Substitutions in a nanobody against an acyl carrier protein

Target, acyl carrier protein from Lachnospiraceae: MLDEFKKLMKEQYDIDNIELSSNFKTDFDLSSFDFIELICLVEERYGIEMDEDDYKSLNTVEDMITYIQEKIV
Starting nanobody: QVQLQESGGGLVQAGGSLRLSCAASGRTDDDYLFGWFRQAPGKEREFVAAIRFTRGTTKYVDSVKGRFTISRDNSKNTVYLEMNSLKPEDTAVYYCGARRLPLGSRKRPERDNYWGQGTQVTVSS

Folding the sequences together gives this model.
């Protein structure tokens, strides 16, 4: 899962230094619009639907990965 | 080279309705993510709603769910925000934003974000 997510981030945003603790806004400088785009790409890649309560609380890479793993089980 | 023009803002009483329009020109056949954002005085710009233009998939902030509807008209290259049951806390300058949505590639990141000039929405109690 993490390796697949790292590929997505490298392909879309050219981001290489990804840790589970990395914060989307502060460590990657993603704007709110960038983050909504990322949500759309994740939904497409993994075939899931993310509601607002979930993605507004996904602050770190670990938060995102954990959410994705729970949804595809 | 996408240009965005907002219209439809104004003054309305609480409980009233407004329809904002965002006319896009220069758009190619690429998929775009359109969004409405708003900024109240002294606050940061916040996400309101978004639509993937080709698929019609929508996203909303919880505070507007059930009251606001984002939609599109492909024949006019226009995105709408229908705002119903307006509250004084909805008062803000509303901005239309657009970005190209390149799945699986970052070859054109620098041309992805386009913004309109903003339109004022004021909801009186």
């Amino acid at each position: 899962m993490l390796d697949e997510f790292k590929k997505l981030m490298k392909e879309q945003y050219d981001i290489d230094n990804i840790e589970l603790s990395s914060n989307f806004k502060t460590d990657f400088d993603l704007s709110s619009f960038d983050f909504i785009e990322l949500i759309c790409l994740v939904e497409e890649r993994y075939g899931i639907e993310m509601d607002e309560d979930d993605y507004k609380s996904l602050n770190t890479v670990e938060d995102m990965i954990t959410y994705i793993q729970e949804k595809i089980v | 080279q996408v240009q965005l023009q907002e219209s439809g803002g104004g003054l309305v009483q609480a409980g009233g309705s407004l329809r904002l329009s965002c006319a896009a020109s220069g758009r190619t056949d690429d998929d775009y993510l359109f969004g409405w954002f708003r900024q109240a005085p002294g606050k940061e710009r916040e996400f309101v709603a978004a639509i993937r233009f080709t698929r019609g998939t929508t996203k909303y902030v919880d505070s507007v769910k059930g009251r606001f509807t984002i939609s599109r008209d492909n024949s006019k290259n226009t995105v709408y925000l229908e705002m119903n049951s307006l509250k004084p806390e909805d008062t803000a300058v509303y901005y239309c934003g657009a970005r190209r949505l390149p799945l699986g590639s970052r070859k054109r990141p620098e041309r992805d974000n386009y913004w309109g000039q903003g339109t004022q929405v004021t909801v009186s109690s």

Acyl carrier proteins ferry growing acyl chains during fatty acid synthesis. The site on this one is largely helical and combines two features: a greasy strip formed by Phe33, Ile36, Ile39, Cys40 and Leu41, and many acidic residues around it, among them Glu11, Asp34, Glu37, Glu43, Glu44, Glu52 and Asp53. The starting nanobody, numbered sequentially along its chain, meets both. Its Leu33 (CDR1) sits against target Phe33, Ile36 and Glu37, with framework Phe37, Phe47 and Trp115 adding nonpolar contacts. Its Arg52, Arg55 and Lys59 (CDR2) form salt bridges with Glu44 and Glu43, and Arg99 (CDR3) pairs with Asp34 and Glu37. Everything here is computed, not measured: a structure prediction model supplies the poses, and its interface score, not an assay, decides whether a change counts as better or worse.

The first candidate carries L101P, P102F and R106K, all in CDR3. In the parent sequence, Leu101 rests on target Glu37, Pro102 only grazes Gln12 and Glu37, and Arg106 comes just within reach of Glu11. The way I see it, this set is a predicted non-event for binding, and the parent stays. Phe102 now lies against Gln12, but Pro101 has only a light touch on Glu37, Lys106 has no lasting contact, and Leu33 loses Ile36. Perhaps the added aromatic surface is offset by these losses.

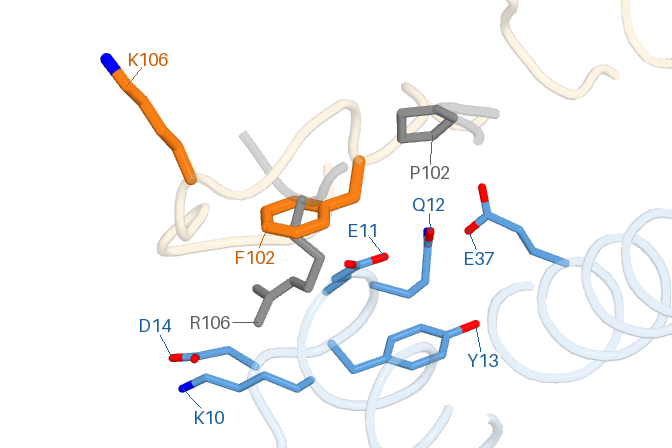
Close-up of P102F and R106K, with the old side chains in gray, the new ones in orange and target residues Lys10, Glu11, Gln12, Tyr13, Asp14 and Glu37 in blue. These views use one predicted model apiece and draw its polar contacts as dashes; the text follows the consensus of the predictions, so the two can differ.

The next candidate carries R52L and K59L in CDR2 and L101N in CDR3. Arg52 forms a salt bridge with target Glu44; Lys59 forms one with Glu43 and lies along Tyr55; Leu101 sits on Glu37. Annotation for the binder: the set is predicted to make it bind the target worse, so the parent stays. The model does not place this complex reliably, so new contacts cannot be read. A likely contributor is the loss of positive charge facing acidic residues, though the three changes cannot be separated.

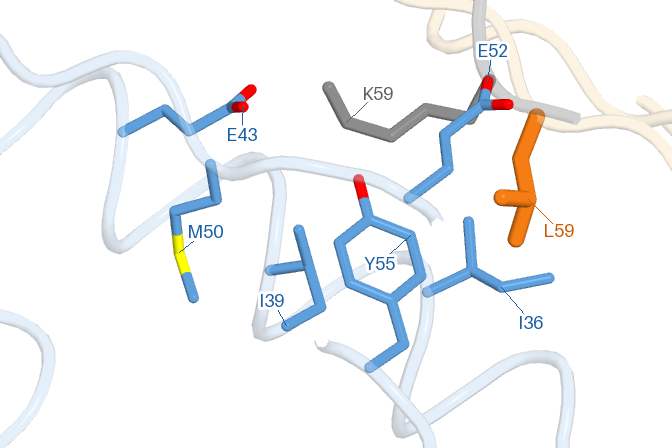
Close-up of K59L, with target residues Ile36, Ile39, Glu43, Met50, Glu52 and Tyr55.

Now R100E and N113D, both in CDR3. Arg100 grazes target Glu37, and Asn113 grazes Phe33. Relative to the parent sequence, the pair seems to favor complex formation with the target, as a plain predicted gain, and it becomes the new parent. Glu100 still has only a light contact with Glu37, while Asp113 lies against Phe33. Elsewhere, Lys59 reaches Ile39, Pro102 reaches Leu41, and Arg106 forms a salt bridge with Glu11. Added negative charge does not obviously suit an acidic surface, so the improvement may owe more to these neighboring contacts.

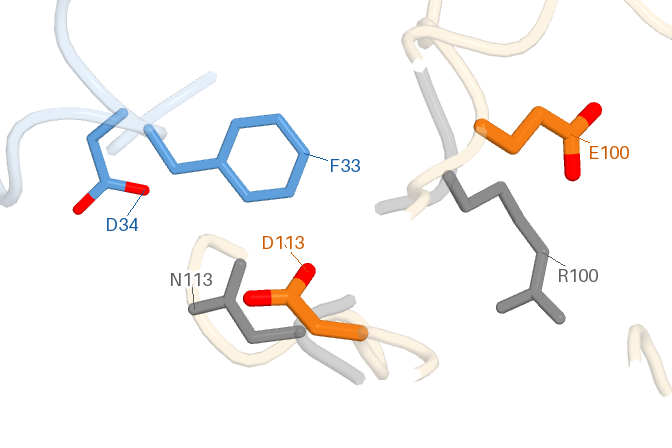
Close-up of R100E and N113D, with target residues Phe33 and Asp34.

The following candidate has K59V and R99L. Lys59 now lies along target Ile36, Ile39 and Tyr55, pairs with Glu43, and hydrogen-bonds through its side chain to the backbone of Met50. Arg99 covers Phe33 and Glu37 and forms salt bridges with Asp34 and Glu37. The way I see it, the pair is a large predicted loss for binding; the parent is unchanged. No trustworthy pose remains to inspect. Both replacements are nonpolar and uncharged, so the likely cost is the charge pairing with the acidic target.

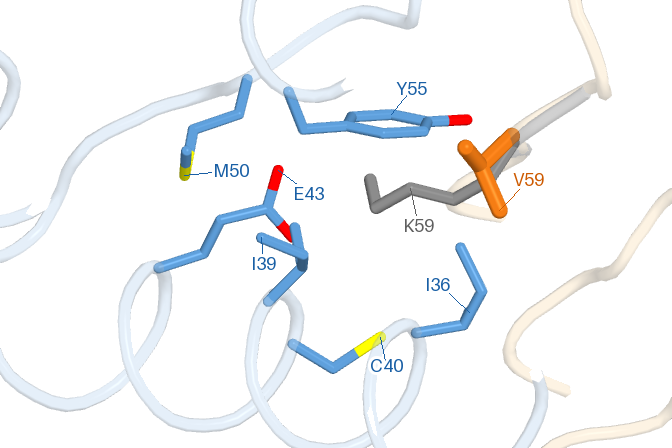
Close-up of K59V, the variant laid onto the earlier design's pose, with target residues Ile36, Ile39, Cys40, Glu43, Met50 and Tyr55.

Next come P102Y, L103F and S105R in CDR3. Pro102 rests on target Gln12 and Leu41, Leu103 on Leu41 and Glu44, and Ser105 grazes Gln12. Annotation for the binder: the set is predicted to make it bind the target better, by a plain margin, and it is carried forward. Phe103 now spreads over Glu37, Cys40, Leu41 and Glu44. Tyr102 and Arg105 settle on nothing in particular, and Arg106 gives up its salt bridge with Glu11. The larger aromatic surface at position 103 is a reasonable explanation, but no variant tests it alone.

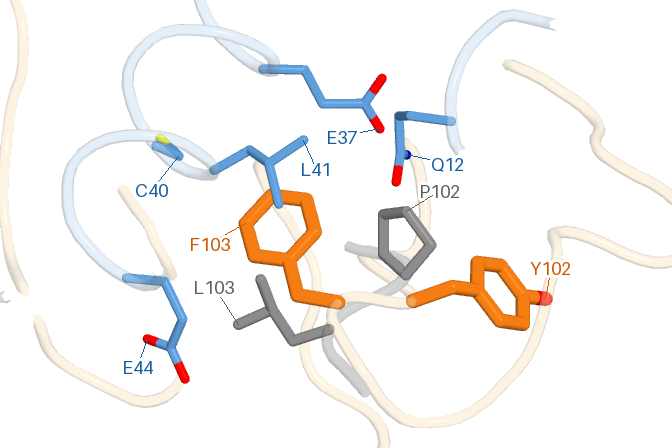
Close-up of P102Y and L103F, with target residues Gln12, Glu37, Cys40, Leu41 and Glu44.

Consider R99N with E100N. Arg99 contacts target Phe33, Asp34 and Glu37 and pairs with the two acids; Glu100 lightly meets Glu37. Relative to the parent sequence, this pair seems to disfavor complex formation strongly in the model, and it is set aside. Asn99 keeps only Phe33, and Asn100 still just grazes Glu37. The binder's Asp113 now lies near Asp34, a like charge, and the backbone hydrogen bond from Tyr60 to target Tyr55 disappears. Asparagine is neutral and cannot replace arginine's salt bridges, which probably matters here.

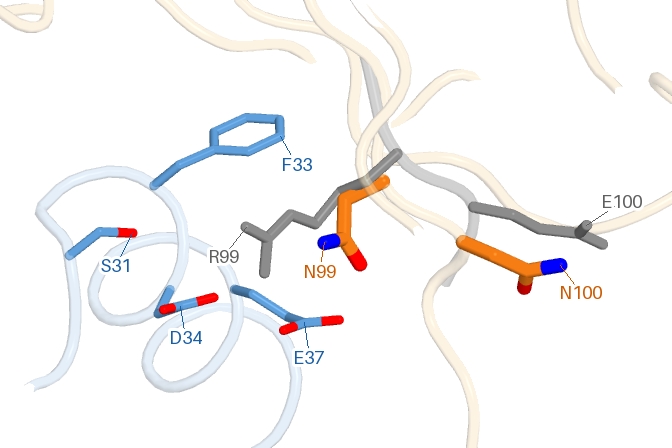
Close-up of R99N and E100N, with target residues Ser31, Phe33, Asp34 and Glu37.

The next candidate joins L33F in CDR1 to R99Y in CDR3. Binder Leu33 nestles against target Phe33, Ile36, Glu37 and Cys40, while Arg99 makes the contacts just described. The way I see it, the pair is a large predicted loss for binding, and the parent stands. The complex is no longer modelled with confidence, so the contacts give no direct explanation. Tyrosine lacks arginine's positive charge, a probable part of the problem; the share due to L33F is unknown.

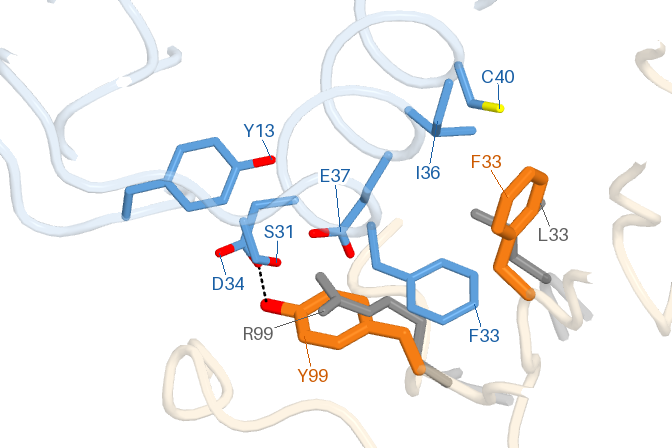
Close-up of L33F and R99Y, with target residues Tyr13, Ser31, Phe33, Asp34, Ile36, Glu37 and Cys40.

L101M and K107R come next. Leu101 sits on target Glu37, and Lys107 grazes Glu11. Annotation for the binder: the pair is predicted to make it bind the target no differently, so the parent is kept. Met101 moves its contact to Cys40 and Leu41, Arg107 finds no stable partner, and Leu33 loses Ile36. The new nonpolar contact at 101 may simply balance the one lost at 33.

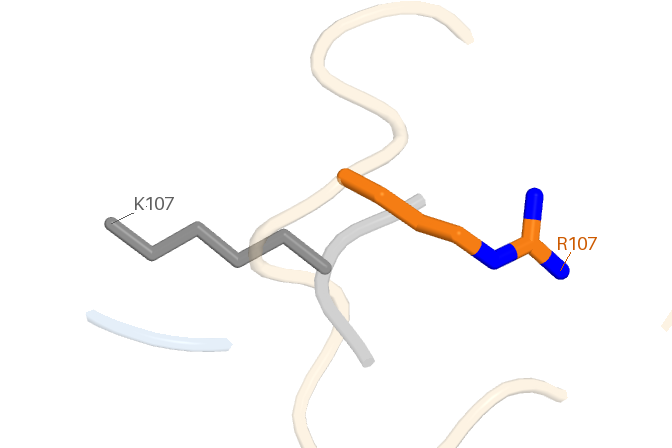
Close-up of K107R, the old binder laid onto the new pose, with no target residue close enough to be drawn.

This candidate has G35L in CDR1 with R99F and R108K in CDR3. Gly35 grazes target Phe33, Arg99 holds Phe33, Asp34 and Glu37, and Arg108 has no settled contact. Relative to the parent sequence, the set seems to disfavor complex formation by a large predicted margin; it is not carried forward. Leu35 and Phe99 both lie against Phe33, and Lys108 grazes Gln12 and Glu37. Arg111 picks up a salt bridge with Asp34, but Leu33 loses Phe33, and Lys59 loses Ile36 and Tyr55. Extra nonpolar contact with Phe33 apparently does not make up for Arg99's lost charge pairing and the disturbed neighbors.

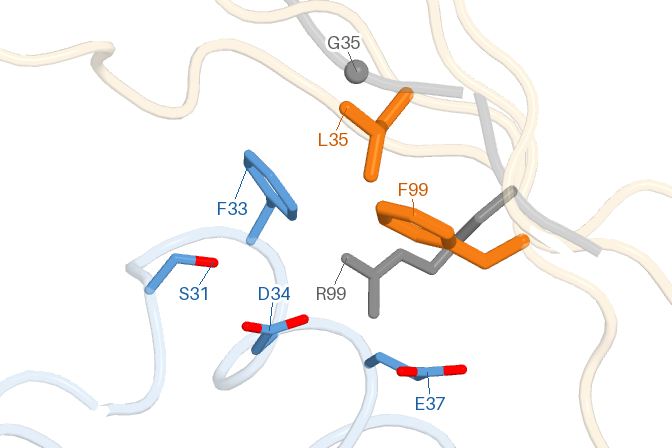
Close-up of G35L and R99F, with target residues Ser31, Phe33, Asp34 and Glu37.

Next, R55T, R99L and D113S. Arg55 pairs with target Glu44, Arg99 with Asp34 and Glu37, and Asp113 lies against Phe33. The way I see it, the set is a predicted loss for binding, plain rather than large, and the parent stays. Thr55 and Ser113 have no stable contacts. Leu99 still covers Phe33 and Glu37 but has no charge to offer, and Arg111 gains a salt bridge with Asp34. Losing two arginines from an acidic site is the simplest inference.

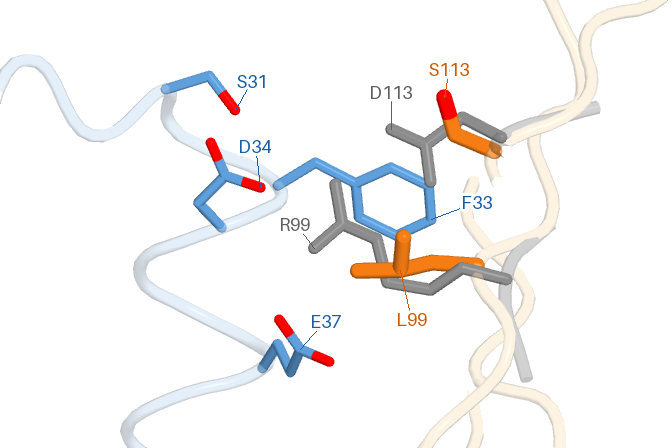
Close-up of R99L and D113S, with target residues Ser31, Phe33, Asp34 and Glu37.

T28I in CDR1 now accompanies L101M. Thr28 has no settled target contact, and Leu101 rests on Glu37. Annotation for the binder: the pair is predicted to make it bind the target better, a plain gain, and it becomes the new parent. Ile28 still meets nothing on the target, whereas Met101 covers Glu37, Cys40 and Leu41. Arg52 also reaches Cys40, though Asp113 loses Phe33. Methionine's nonpolar side chain suits Cys40 and Leu41, but L101M made no difference beside K107R, so its credit here remains uncertain.

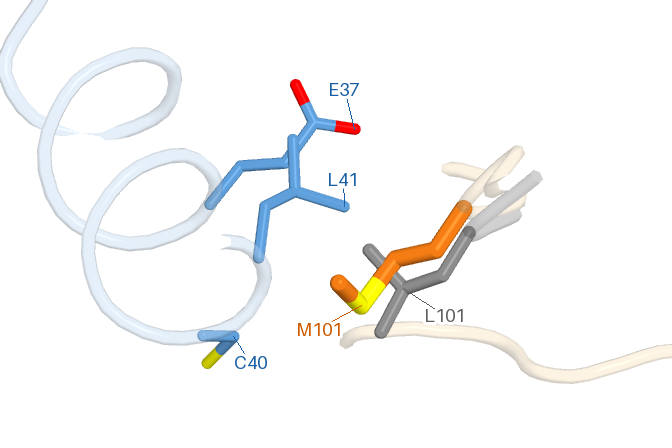
Close-up of L101M, with target residues Glu37, Cys40 and Leu41.

The next set is R52I, R105L and R111K. Arg52 touches target Cys40 and pairs with Glu44; Arg105 grazes Glu11, and Arg111 grazes Gln12. Relative to the parent sequence, the set seems to leave complex formation unaffected in the prediction, and the parent is retained. Ile52 keeps Cys40 but drops the salt bridge, Leu105 rests on the target's Arg45, Lys111 has no lasting contact, and Asp113 regains Phe33. Nonpolar contacts may compensate for the missing charge pair.

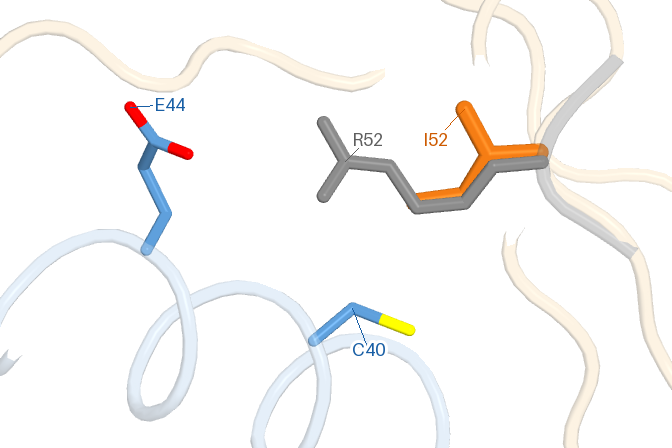
Close-up of R52I, with target residues Cys40 and Glu44.

R52I returns, now with T54S in CDR2 and K107R in CDR3. Arg52 touches target Cys40 and pairs with Glu44, Thr54 meets nothing, and Lys107 grazes Gln12. The way I see it, the set is a large predicted gain for binding, and it becomes the parent. Ile52 keeps Cys40, and Ser54 remains without a contact. Arg107 lies against Gln12, its side chain hydrogen-bonds to that residue's backbone, and its own backbone bonds with that of Glu11. Arg105 adds a backbone hydrogen bond to Gln12, and Asp113 meets Phe33. On the other side, Leu33 loses Ile36, Arg55 loses Glu44, and Arg99 no longer lies along Glu37, though their salt bridge remains. The new hydrogen bonding is a plausible cause, but R52I and K107R each had no visible effect in other company, so the credit belongs to the set.

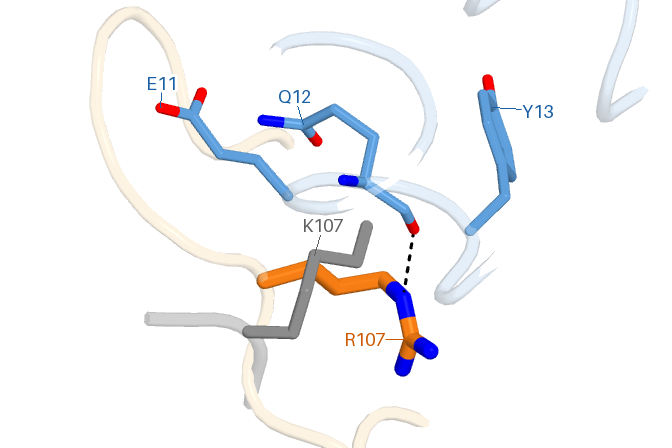
Close-up of K107R, with target residues Glu11, Gln12 and Tyr13.

Next, R99Y is paired with D113E. Arg99 covers target Phe33 and Asp34 and pairs with Asp34 and Glu37; Asp113 lies against Phe33. Annotation for the binder: the pair is predicted to make it bind the target much worse, and the parent stays. The model gives no dependable pose. Tyrosine again removes a positive charge facing two acids, while the effect of the longer acid at 113 cannot be isolated.

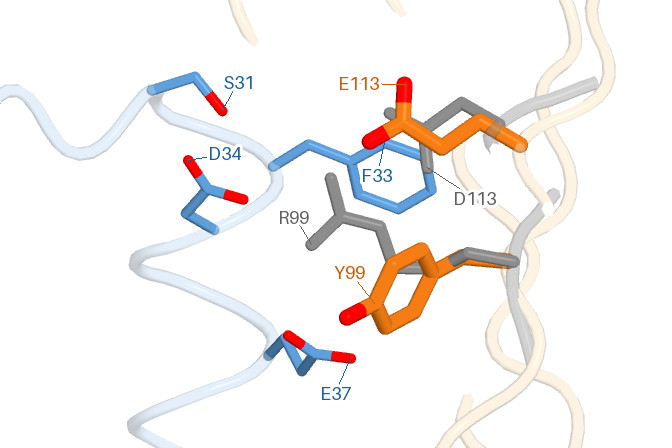
Close-up of R99Y and D113E, the variant laid onto the earlier design's pose, with target residues Ser31, Phe33, Asp34 and Glu37.

Another CDR3 set is G97N, R99T and E100Y. Gly97 grazes target Phe33, Arg99 keeps its salt bridges with Asp34 and Glu37, and Glu100 grazes Glu37. Relative to the parent sequence, the set seems to disfavor complex formation, with a large predicted drop, and it is dropped. Again the placement is too uncertain to read contacts. Threonine is small and neutral, so lost charge pairing at 99 is a fair partial inference.

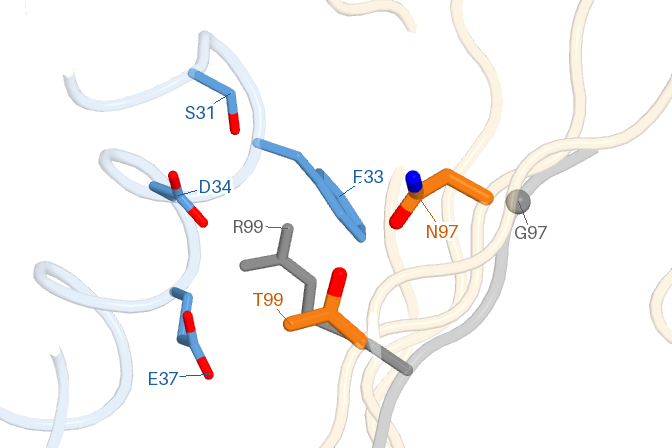
Close-up of G97N and R99T, with target residues Ser31, Phe33, Asp34 and Glu37.

L33D, T57S and Y102H follow. Binder Leu33 covers target Phe33 and Glu37, Thr57 grazes Glu43, and Tyr102 makes a backbone hydrogen bond to Gln12. The way I see it, the set is a large predicted loss for binding, and the parent stays. The whole pose shifts. Asp33 keeps Phe33 alone, Ser57 grazes Cys40, and His102 only skims Gln12 and Glu37. Met101 and Phe103 lose Leu41, and Asp62 loses its salt bridge with Lys56. An acidic side chain at 33 is a poor match for a greasy contact beside Glu37, which may help explain the drop.

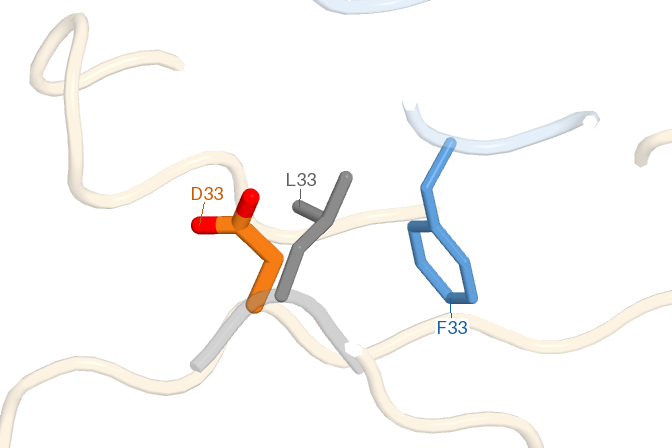
Close-up of L33D, the old binder laid onto the new pose, with target residue Phe33.

The next candidate has I52M, R106K and R111D. Ile52 rests on target Cys40. Arg106 lies along Glu11 and pairs with Asp14, despite Lys10 nearby, and Arg111 pairs with Glu37. Annotation for the binder: the set is predicted to make it bind the target much worse, so it is not adopted. Met52 keeps Cys40, Lys106 only grazes Glu11, and Asp111 has no stable contact. Arg55 regains Glu44 and Arg107 pairs with Glu37, but Arg107's side chain loses the backbone of Gln12. Reversing the charge at 111, near an acidic surface, is a likely contributor.

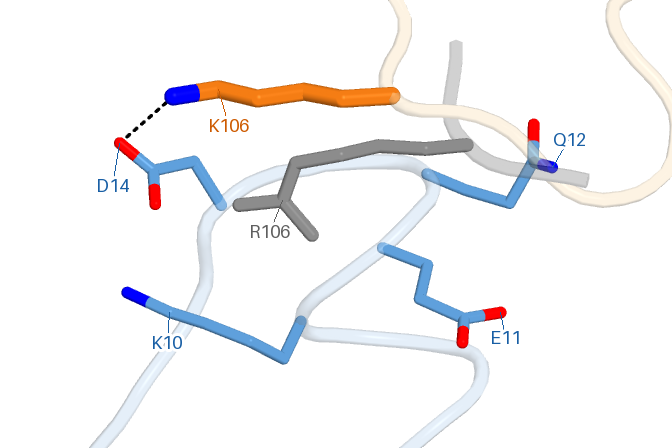
Close-up of R106K, with target residues Lys10, Glu11, Gln12 and Asp14.

L33F, R99K and R111T form another set. Binder Leu33 covers target Phe33 and Glu37, Arg99 pairs with Asp34 and Glu37, and Arg111 also pairs with Glu37. Relative to the parent sequence, the set seems to disfavor complex formation by a large predicted margin, and the parent is unchanged. Binder Phe33 touches target Phe33, Ile36, Glu37 and Cys40, and Lys99 even keeps the salt bridges, but Thr111 meets nothing. The pose shifts: Ile52 loses Cys40, and Asp62 loses Lys56. Contacts at 33 and 99 do not explain the drop; the lost charge at 111 may contribute.

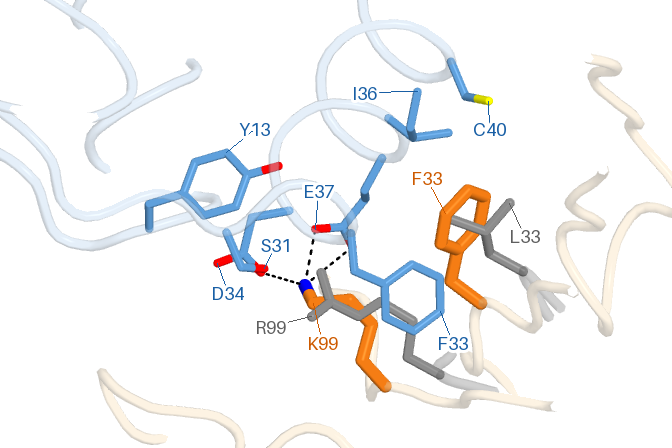
Close-up of L33F and R99K, with target residues Tyr13, Ser31, Phe33, Asp34, Ile36, Glu37 and Cys40.

The best design overall is therefore the parent that gained R52I, T54S and K107R, on top of R100E, N113D, P102Y, L103F, S105R, T28I and L101M. It is predicted to bind far better than the starting nanobody, with a confidently modelled interface.

Best design: QVQLQESGGGLVQAGGSLRLSCAASGRIDDDYLFGWFRQAPGKEREFVAAIIFSRGTTKYVDSVKGRFTISRDNSKNTVYLEMNSLKPEDTAVYYCGAREMYFGRRRRPERDDYWGQGTQVTVSS

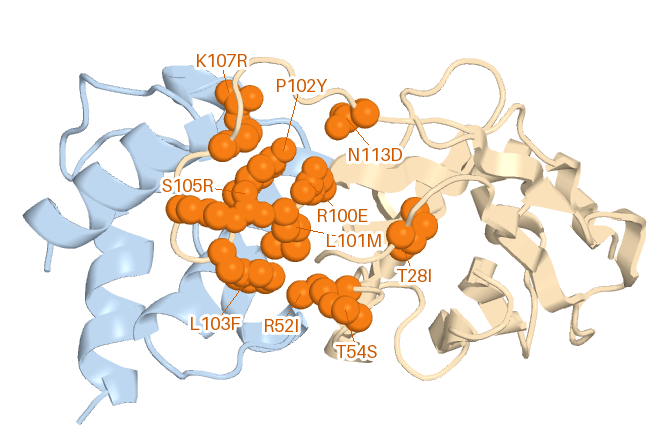
The whole complex, with the target in pale blue, the binder in pale orange and the side chains that differ from the start shown as orange spheres.

What does this target want from a binder? Above all, the predictions favor arginine at 99, facing Asp34 and Glu37. Every replacement tried there, whether polar, nonpolar, aromatic or lysine, comes with a predicted loss, though always alongside other changes. They also favor lysine at 59, where a positive charge meets Glu43 and the chain lies along nonpolar neighbors; leucine and valine both appear in weaker sets. At 33, leucine suits the greasy surface around target Phe33, while phenylalanine and aspartate appear only in much weaker sets.

In CDR3, the predictions favor nonpolar reach toward Cys40 and Leu41, from methionine at 101 and phenylalanine at 103. Position 52 tolerates isoleucine in place of arginine, so not every salt bridge is essential. Arginine at 107 can engage Glu11 and Gln12, but its benefit depends on its surroundings. Arginine at 106 and 111 offers further charge pairing: lysine is tolerated at each in one set, while the sets with threonine or aspartate at 111 fare much worse. Aspartate at 113 sits well against Phe33, and serine or glutamate there appears only in weaker sets, each of which also changes Arg99.

The things to avoid, then, are stripping positive charge from 99 or 59, placing an acid at 33 or 111, and assuming that more contact with Phe33 can replace a lost salt bridge. Because most changes came in groups, these remain patterns in predictions, not proven rules.